A tryptophan on one of the helices is the most distinctive residue of this site, where helices and strands present a mix of greasy and charged side chains. The target is a bacterial ABM domain-containing protein, and the binder is a 120-residue nanobody.

Target sequence: MIERHVTFNVIPGKEKDFETLFKEEYSIAMSRQPGFGSVTLLKEHEKEAVYQMVIRFQSLETAAAWRDPADQKALSPKIKALYKESTVQVYEVITQKIAS

Starting nanobody: QVQLQESGGGLVQPGGSLRLSCAASGSVSRNNLMGWYRQTPGNQRELVATILTGGSASYADSLKGRFTISRENAENTVYLQMNSLKPEDTAIYYCKYIKITFWFDDPDYWGQGTQVTVSS

A model of the two together, with the target as the first chain:
């Protein structure tokens, strides 16, 4: 199980469009990918226009496969129009505890 | 700025074997995912196999042990051993390189392709 953290500096004034695109299109397309675990969009509590997408995949191979599908390619120009910069970090999930 | 050089393609009879090689050069990241895709005319490229720098490999389900991917990290080279080849394996085989931290803004890194032909 791996987790990808993608930090976005969203273009000021595009925050609602970014949240809407994620909620209505991007997260749905990701949820159809083999090996998809979960996706969460976070807004930085004290900074404007800073977001983080947290994505779980079963493996690095299934995460890399997400780059290829037609749905992802159709979404790429839409999401790129909404942010200035992004950075990616990749983690192995060692442990998780979820409230029951 | 990653360049990929494929080799090892050719003509082979059904049931035969081939070994493809792909050498990566340029700004190759320490941790990466490399792999092989194949394409027939009029179709999209399909995944064959991938391998991480650490040696963990993954395969398309349909290939069930006929193909083996391996790598030599000192030379940034990956290999695809193809055994029990069938006419349906005829395709152009492409090497792909992905840094672990890929995203939308990253370019695709593909080789030029090497033809594999399995003739009856």
């Amino acid at each position: 199980m791996i987790e990808r953290h993608v930090t976005f500096n969203v273009i000021p004034g595009k925050e609602k469009d970014f949240e809407t695109l994620f909620k209505e299109e991007y997260s749905i397309a990701m949820s159809r990918q083999p090996g998809f675990g979960s996706v969460t969009l976070l807004k930085e509590h004290e900074k404007e226009a800073v977001y983080q997408m947290v994505i779980r995949f079963q493996s690095l191979e299934t995460a890399a496969a997400w780059r290829d599908p037609a749905d992802q390619k159709a979404l790429s120009p839409k999401i790129k129009a909404l942010y200035k910069e992004s950075t990616v970090q990749v983690y192995e999930v060692i442990t998780q505890k979820i409230a029951s | 700025q990653v360049q990929l050089q494929e080799s090892g393609g050719g003509l082979v009879q059904p049931g035969g074997s081939l070994r493809l090689s792909c050498a990566a050069s340029g700004s190759v990241s320490r941790n990466n995912l490399m792999g092989w895709y194949r394409q027939t005319p009029g179709n999209q490229r399909e995944l064959v196999a991938t391998i991480l720098t650490g040696g963990s490999a993954s395969y398309a389900d349909s290939l069930k042990g006929r193909f083996t991917i391996s790598r030599e990290n000192a030379e940034n080279t990956v290999y695809l051993q193809m055994n029990s080849l069938k006419p349906e394996d005829t395709a152009i085989y492409y090497c792909k390189y992905i840094k672990i931290t890929f995203w939308f803004d990253d370019p695709d890194y593909w080789g030029q392709g090497t033809q594999v032909t399995v003739s009856s």

Numbering is sequential along each chain, with no antibody scheme. Structures and outcomes are all computed rather than measured, so binding changes reflect how a model rates each variant's interface. Each step alters the parent sequence, meaning the best design so far, and substitutions are always in the nanobody.

## Step 1: S56Y, F102G

S56Y enlarges a CDR2 residue and F102G removes a CDR3 ring. The starting design has no reliable pose, so neither has known contacts. In terms of predicted binding, the pair is inferior to the parent sequence. The variant also fails to settle, leaving no contacts to explain why.

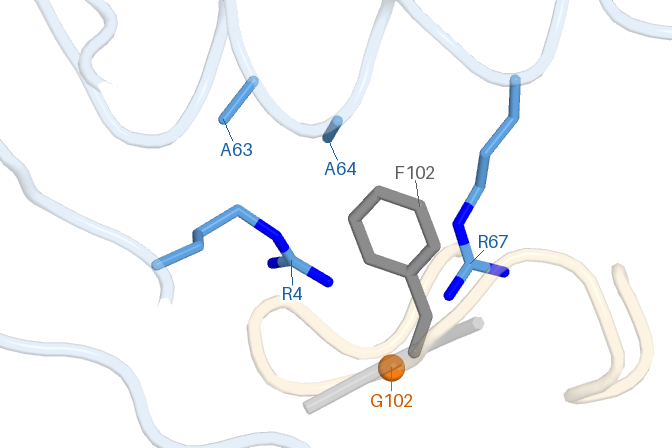
F102G near target R4, A63, A64 and R67, with the old side chain gray, the new one orange and target residues blue. Dashes in these pictures mark polar contacts in a single prediction; a bond that most other predictions lack is treated as absent in the text.

## Step 2: D105E

D105E lengthens a CDR3 acid with no established partner. The model says it weakens the interface. The pose remains uncertain, so no structural reason can be given.

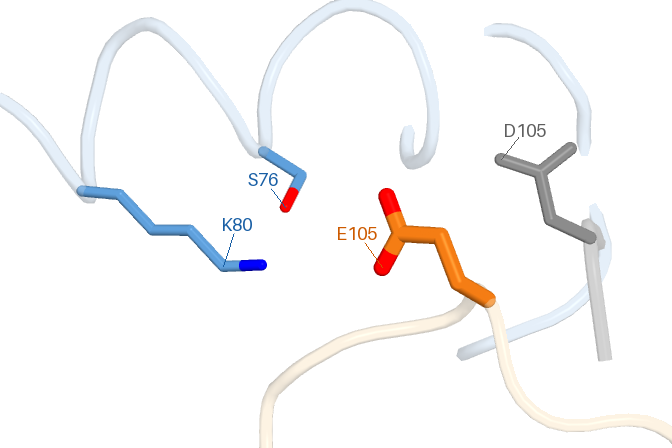
D105E near target S76 and K80, with the old binder laid onto the new pose.

## Step 3: S56Y, T101R, W103L

S56Y now comes with T101R and W103L in CDR3, again without known contacts. Think of the set as a predicted downgrade to binding. No dependable pose emerges, and the starting sequence remains the parent.

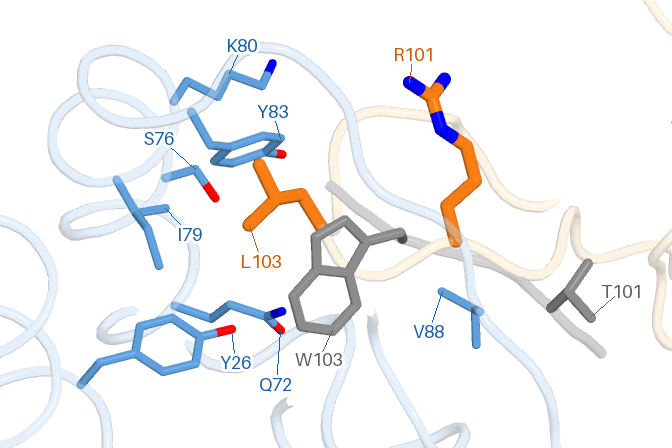
W103L and T101R with target Y26, I79, K80, Y83 and V88.

## Step 4: S58E, F102G, P107I

S58E adds an acid to CDR2, while F102G and P107I remove rings from the still unplaced CDR3. For this trio, predicted binding is higher, and it becomes the parent sequence.

A pose now appears. Binder E58 lies against target S59 and L60, hydrogen bonding to the L60 backbone. The G102 backbone bonds to target R4, while I107 has no lasting contact. A CDR2 anchor and a more flexible CDR3 may cooperate, but no substitution is isolated.

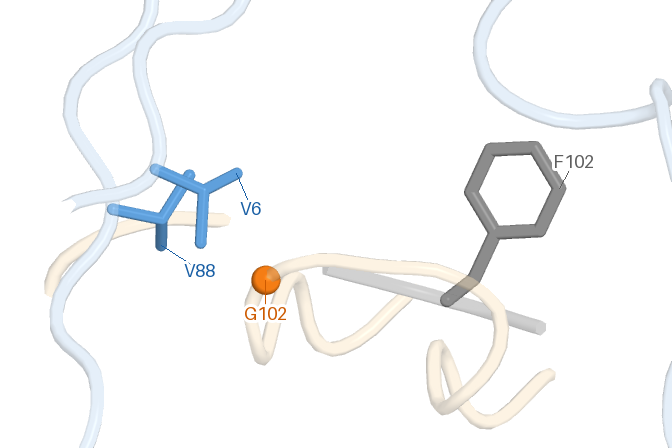
F102G near target V6 and V88, with the old binder laid onto the new pose.

## Step 5: G102L

G102L adds a side chain where the binder's backbone bonds to target R4. With the parent sequence as baseline, it sharply lowers predicted affinity. The pose dissolves, suggesting that this spot needs glycine's small size or backbone freedom.

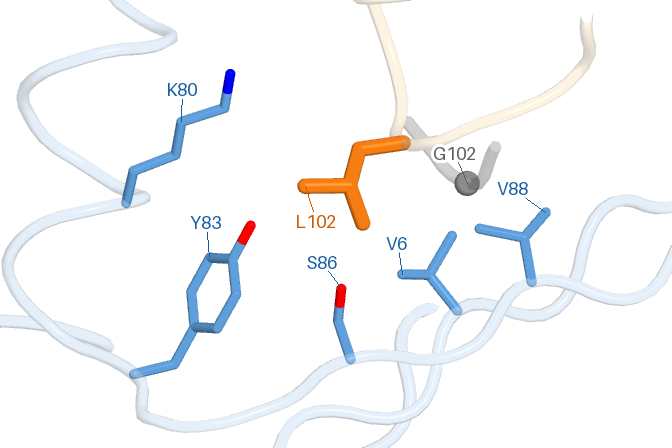
G102L with target V6, K80, Y83, S86 and V88.

## Step 6: N31Y, S56E, D105F

N31Y replaces a CDR1 hydrogen bond to the target's V88 backbone, S56E one to target E92, and D105F a salt bridge with target K80. In terms of binding, the result is predicted to be far inferior to the parent sequence. No reliable pose survives. Lost polar partners and an acid facing E92 are plausible, inseparable causes.

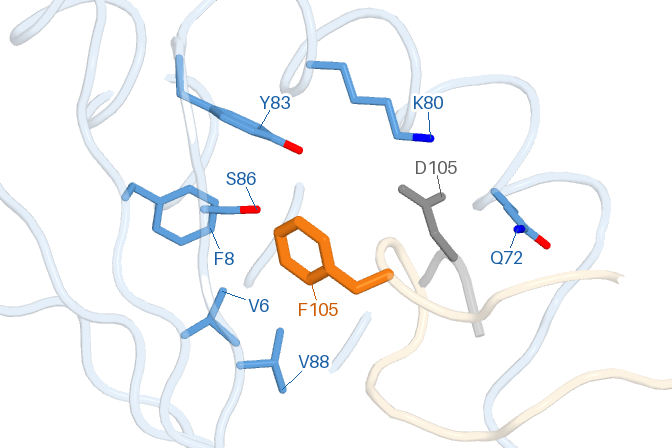
D105F with target F8, K80, Y83 and S86.

## Step 7: A57L, E58D, I100T

Binder A57 grazes target L60, E58 bonds to that residue's backbone, and I100 rests on target V88 and V90. The model says A57L, E58D and I100T together greatly weaken the interface, and it cannot place the variant with confidence. Aspartate may fall short of the backbone, and threonine offers the valines less hydrophobic surface.

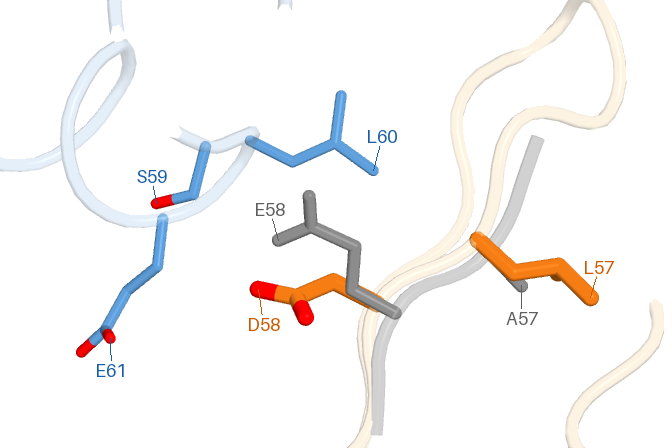
E58D and A57L near target S59, L60 and E61, with the variant laid onto the earlier design's pose.

## Step 8: S56Y

S56Y on its own replaces the serine that hydrogen bonds to target E92. Think of it as a predicted upgrade to binding, and it is carried forward. The ring spreads across target I2, L60 and E92, probably burying surface that serine cannot reach, although binder F104 leaves target Q72. The same substitution was in losing variants in steps 1 and 3, so context seems to matter.

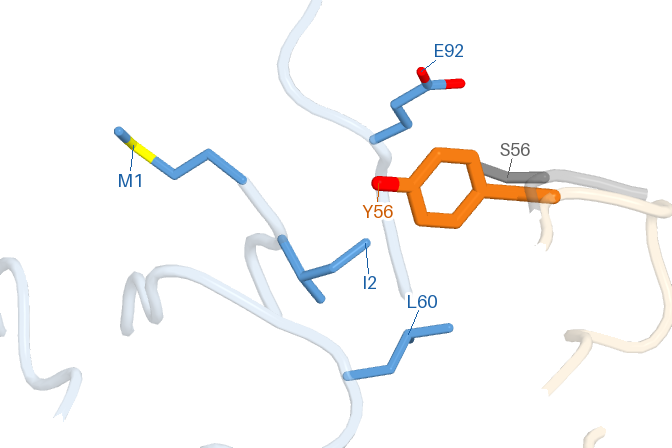
S56Y with target M1, I2, L60 and E92.

## Step 9: Y56N

Y56N swaps the ring covering target I2, L60 and E92 for a small amide. Here predicted binding is lower. Asparagine hydrogen bonds to E92, and binder D106 gains a salt bridge with target R67, but position 56 no longer reaches I2 or L60. That hydrophobic coverage appears to be worth more than the polar bonds.

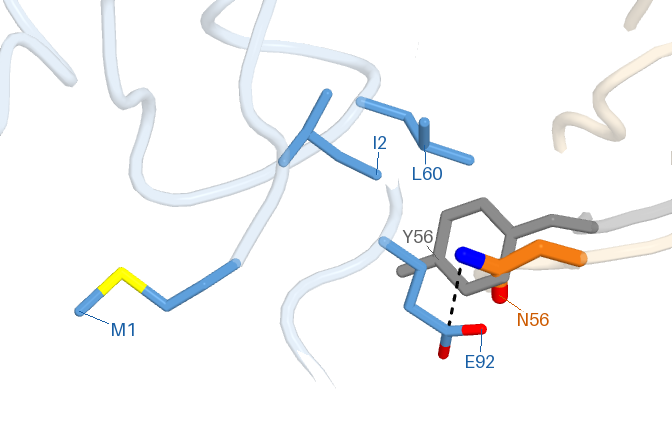
Y56N with target M1, I2, L60 and E92.

## Step 10: Y56V, G102P, F104D

Y56V shrinks the same ring, G102P stiffens a residue skimming target R4, V6, S86 and V88, and F104D replaces a ring nestled among target F8, Y26, S76, I79, K80 and Y83. Against the parent sequence, they sharply lower predicted affinity.

V56 keeps only target E92, P102 presses on target S86 through V88, and D104 finds no stable partner. Lost packing and a constrained loop could both contribute.

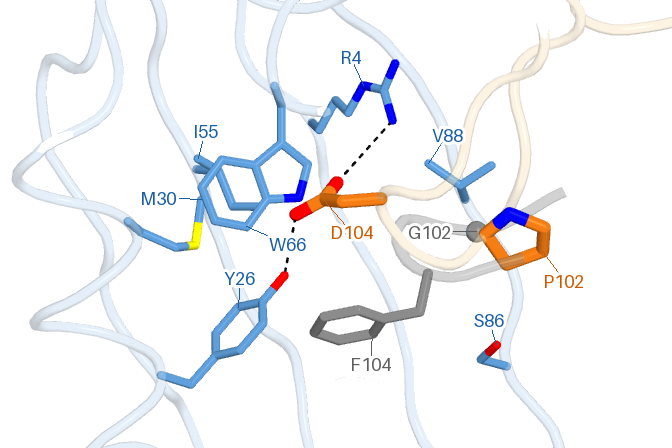
F104D and G102P with target R4, Y26, W66, S86 and V88.

## Step 11: T53R, T101R, W103L, D105E

Binder T53 has no regular contact, and T101 brushes target S86 through V88. W103 touches target R4, V6, M53, F57, A63 and W66 and hydrogen bonds to Y26, while D105 pairs with target K80. In terms of binding, T53R, T101R, W103L and D105E presumably make the binder superior, and all are kept.

The arginines add no contacts. L103 sits among target F8, Y26, M53 and I79, E105 lies along target K80 and bonds to Y83, and binder F104 regains target Q72. Leucine may fit this hydrophobic pocket better, though the credit belongs to the group.

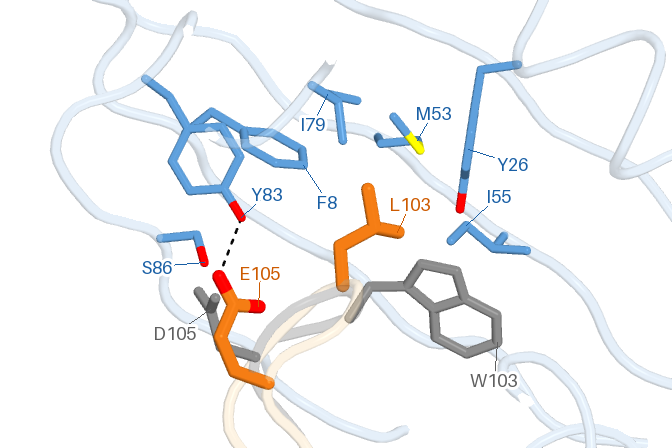
W103L and D105E with target F8, Y26, M53, I79 and Y83.

## Step 12: F104L, I107L

F104L replaces a ring touching target Y26, Q72, S76 and I79, and I107L alters a residue just reaching target R67. The model says the interface is about as strong, so the parent sequence stands. L104 shifts to target W66, R67 and S76, and L107 stays marginal. The new packing may offset the old.

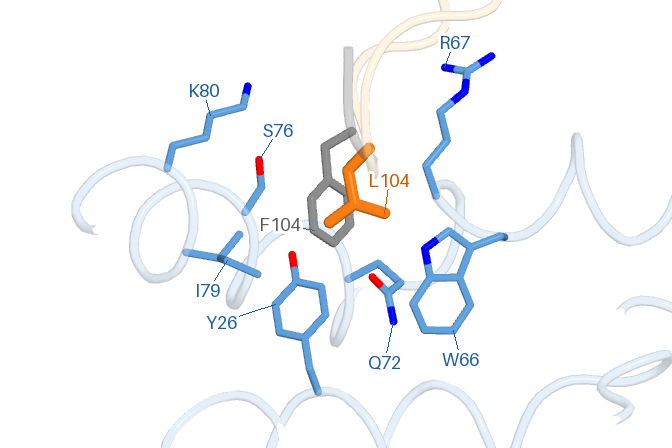
F104L with target Y26, W66, R67, S76 and I79.

## Step 13: F104E

F104E puts an acid in place of that same ring. Think of it as neutral for predicted binding, and it is not adopted. Glutamate hydrogen bonds to target Y26, Q72 and S76 and lies against R67. This pocket rim seems polar enough for bonds to replace packing.

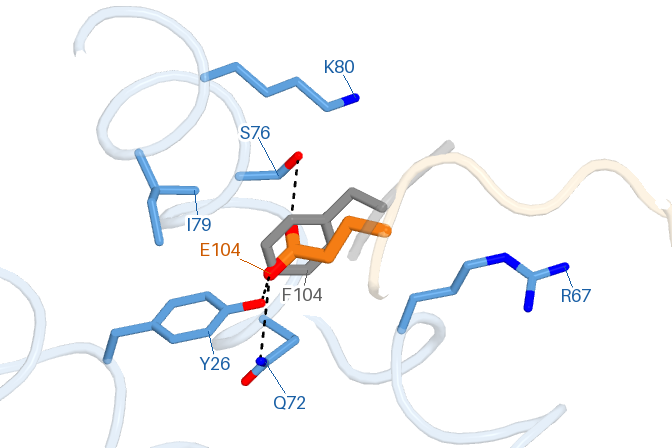
F104E with target Y26, R67, Q72 and S76.

## Step 14: T50D, L52S

In CDR2, T50 lightly touches target L60, and L52 leans on target L60 and V90. For T50D with L52S, predicted binding is far lower. S52 loses V90, D50 approaches target E61, and the binder's framework Y37 loses its bond and packing with E61. Charge repulsion and thinner hydrophobic cover are both likely suspects.

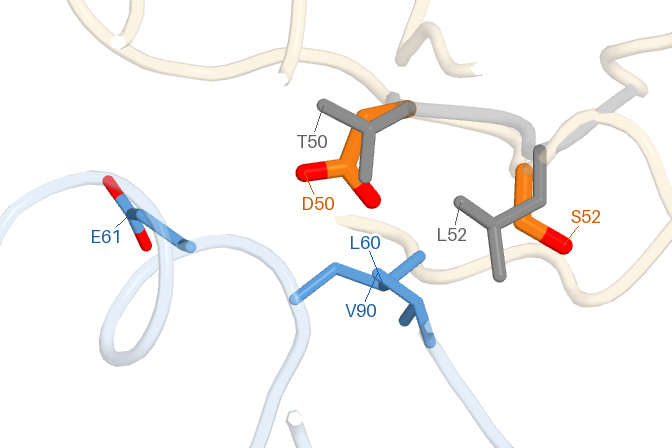
L52S and T50D with target L60, E61 and V90.

## Step 15: L103F, I107N

L103F enlarges the residue among target F8, Y26, M53 and I79, and I107N changes the one grazing target R67. Relative to the parent sequence, the pair lowers predicted affinity.

F103 additionally reaches target V6, W66 and Y83 and makes a backbone bond to S86, while N107 sits idle. However, binder N31 and I100 both lose target V88, and F104 trades target Y26 for R67 and K80. The larger ring may push its neighbours out of place.

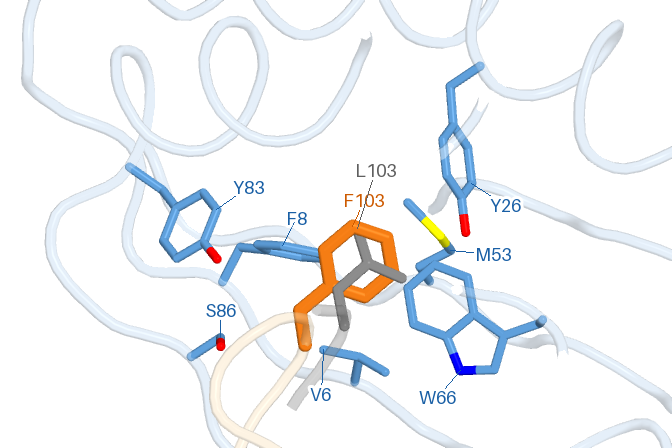
L103F with target V6, F8, Y26, M53, W66 and Y83.

## Step 16: N31K, E58F, E105L

N31K, E58F and E105L replace residues that hydrogen bond to the target's V88 backbone, L60 backbone and Y83, respectively. In terms of binding, they presumably make the binder far inferior. The pose becomes unreliable, which suggests that at least one of these polar links helps position the nanobody.

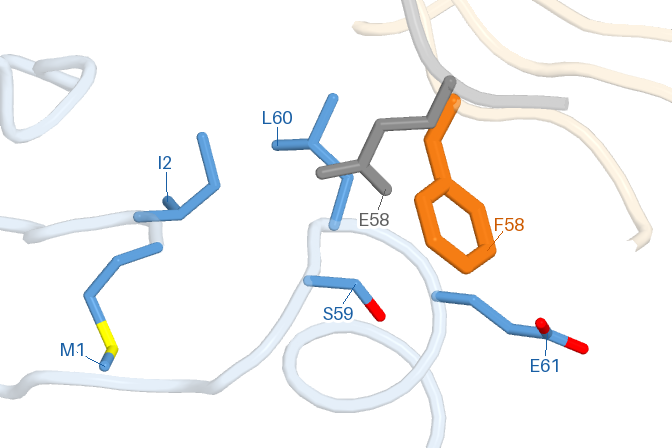
E58F with target I2, S59, L60 and E61.

## Step 17: R101Y

R101Y changes a CDR3 residue in faint contact with target S86 through V88. The model says it weakens the interface. Y101 only brushes V88. Binder D106 gains a salt bridge with target R67, but Y37 loses target E61 and E105 loses its bond to target Y83. The effect looks indirect, perhaps a shift of the loop.

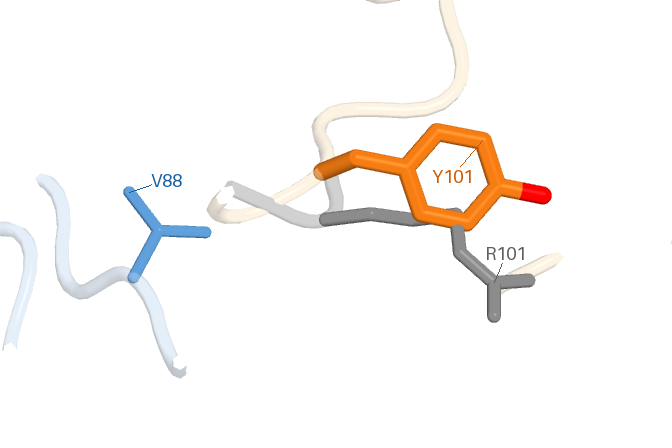
R101Y beside target V88.

## Step 18: R30S, I98V

R30S trims a CDR1 residue with no persistent contact, and I98V a CDR3 residue grazing target A64. Think of the pair as a large predicted upgrade to binding, and both are carried forward.

Neither new residue holds the target. Instead, binder F104 leaves target Y26, Q72 and S76 and gains R4 and I55, while binder K96 comes near the like-charged target R67. CDR3 may be seating better, but the contacts do not fully explain the gain.

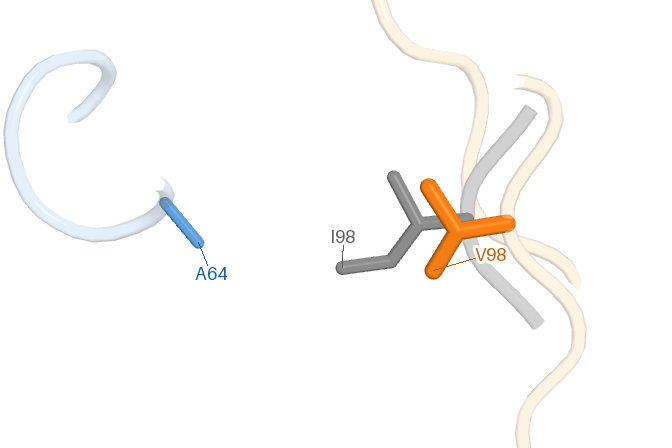
I98V beside target A64.

## Step 19: G102P, L103F, F104D

The G102 backbone bonds to target R4, L103 fills the pocket of target V6, F8, Y26, M53 and I79, and F104 contacts target R4, I55, A63, W66 and R67. For G102P, L103F and F104D, predicted binding is far lower.

P102 gives up the R4 bond for target S86 through V88, and F103 moves toward target S76 and K80. D104 bonds to target Q72 and S76 and pairs with K80, but binder N31 and I100 again lose target V88. Given step 5, losing glycine is a plausible contributor.

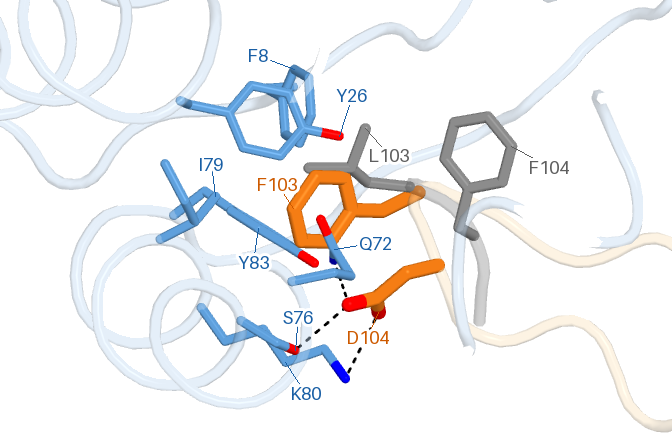
L103F and F104D with target F8, Y26, Q72, S76, I79 and K80.

The best design overall comes from step 18, with a confidently modelled interface and far better predicted binding than the start.

Final nanobody: QVQLQESGGGLVQPGGSLRLSCAASGSVSSNNLMGWYRQTPGNQRELVATILRGGYAEYADSLKGRFTISRENAENTVYLQMNSLKPEDTAIYYCKYVKIRGLFEDIDYWGQGTQVTVSS

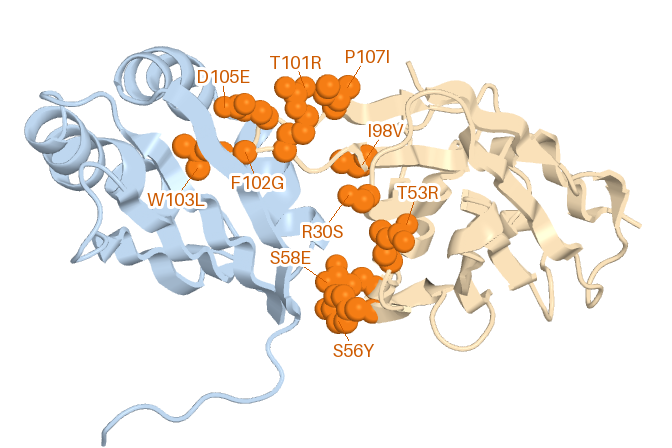
The final complex, with the target pale blue, the binder pale orange and side chains that differ from the start as orange spheres.

For this target, the predictions favor hydrophobic cover around its L60, supplied by binder L33, L52 and Y56, with tyrosine preferred over serine or asparagine at 56. In CDR3, they favor glycine at 102 by target R4, leucine at 103 in the pocket around target F8 and Y26, and isoleucine at 100 on target V88 and V90, though only the glycine was tested alone. Binder F104 rests by target W66, but glutamate or leucine did about as well in an earlier pose.

Polar residues appear to fix the orientation: binder N31 and E58 on the target backbone, Y37 on target E61, E105 on Y83, D106 on R4 and D108 on R67. Peripheral positions count too, with arginine favored over tyrosine at 101, and S30 with V98 favored as a pair.

The predictions argue against leucine or proline at 102, phenylalanine at 103, a new acid beside target E61 or E92, and replacing the polar anchors. Most of those warnings come from combined substitutions, so they are provisional.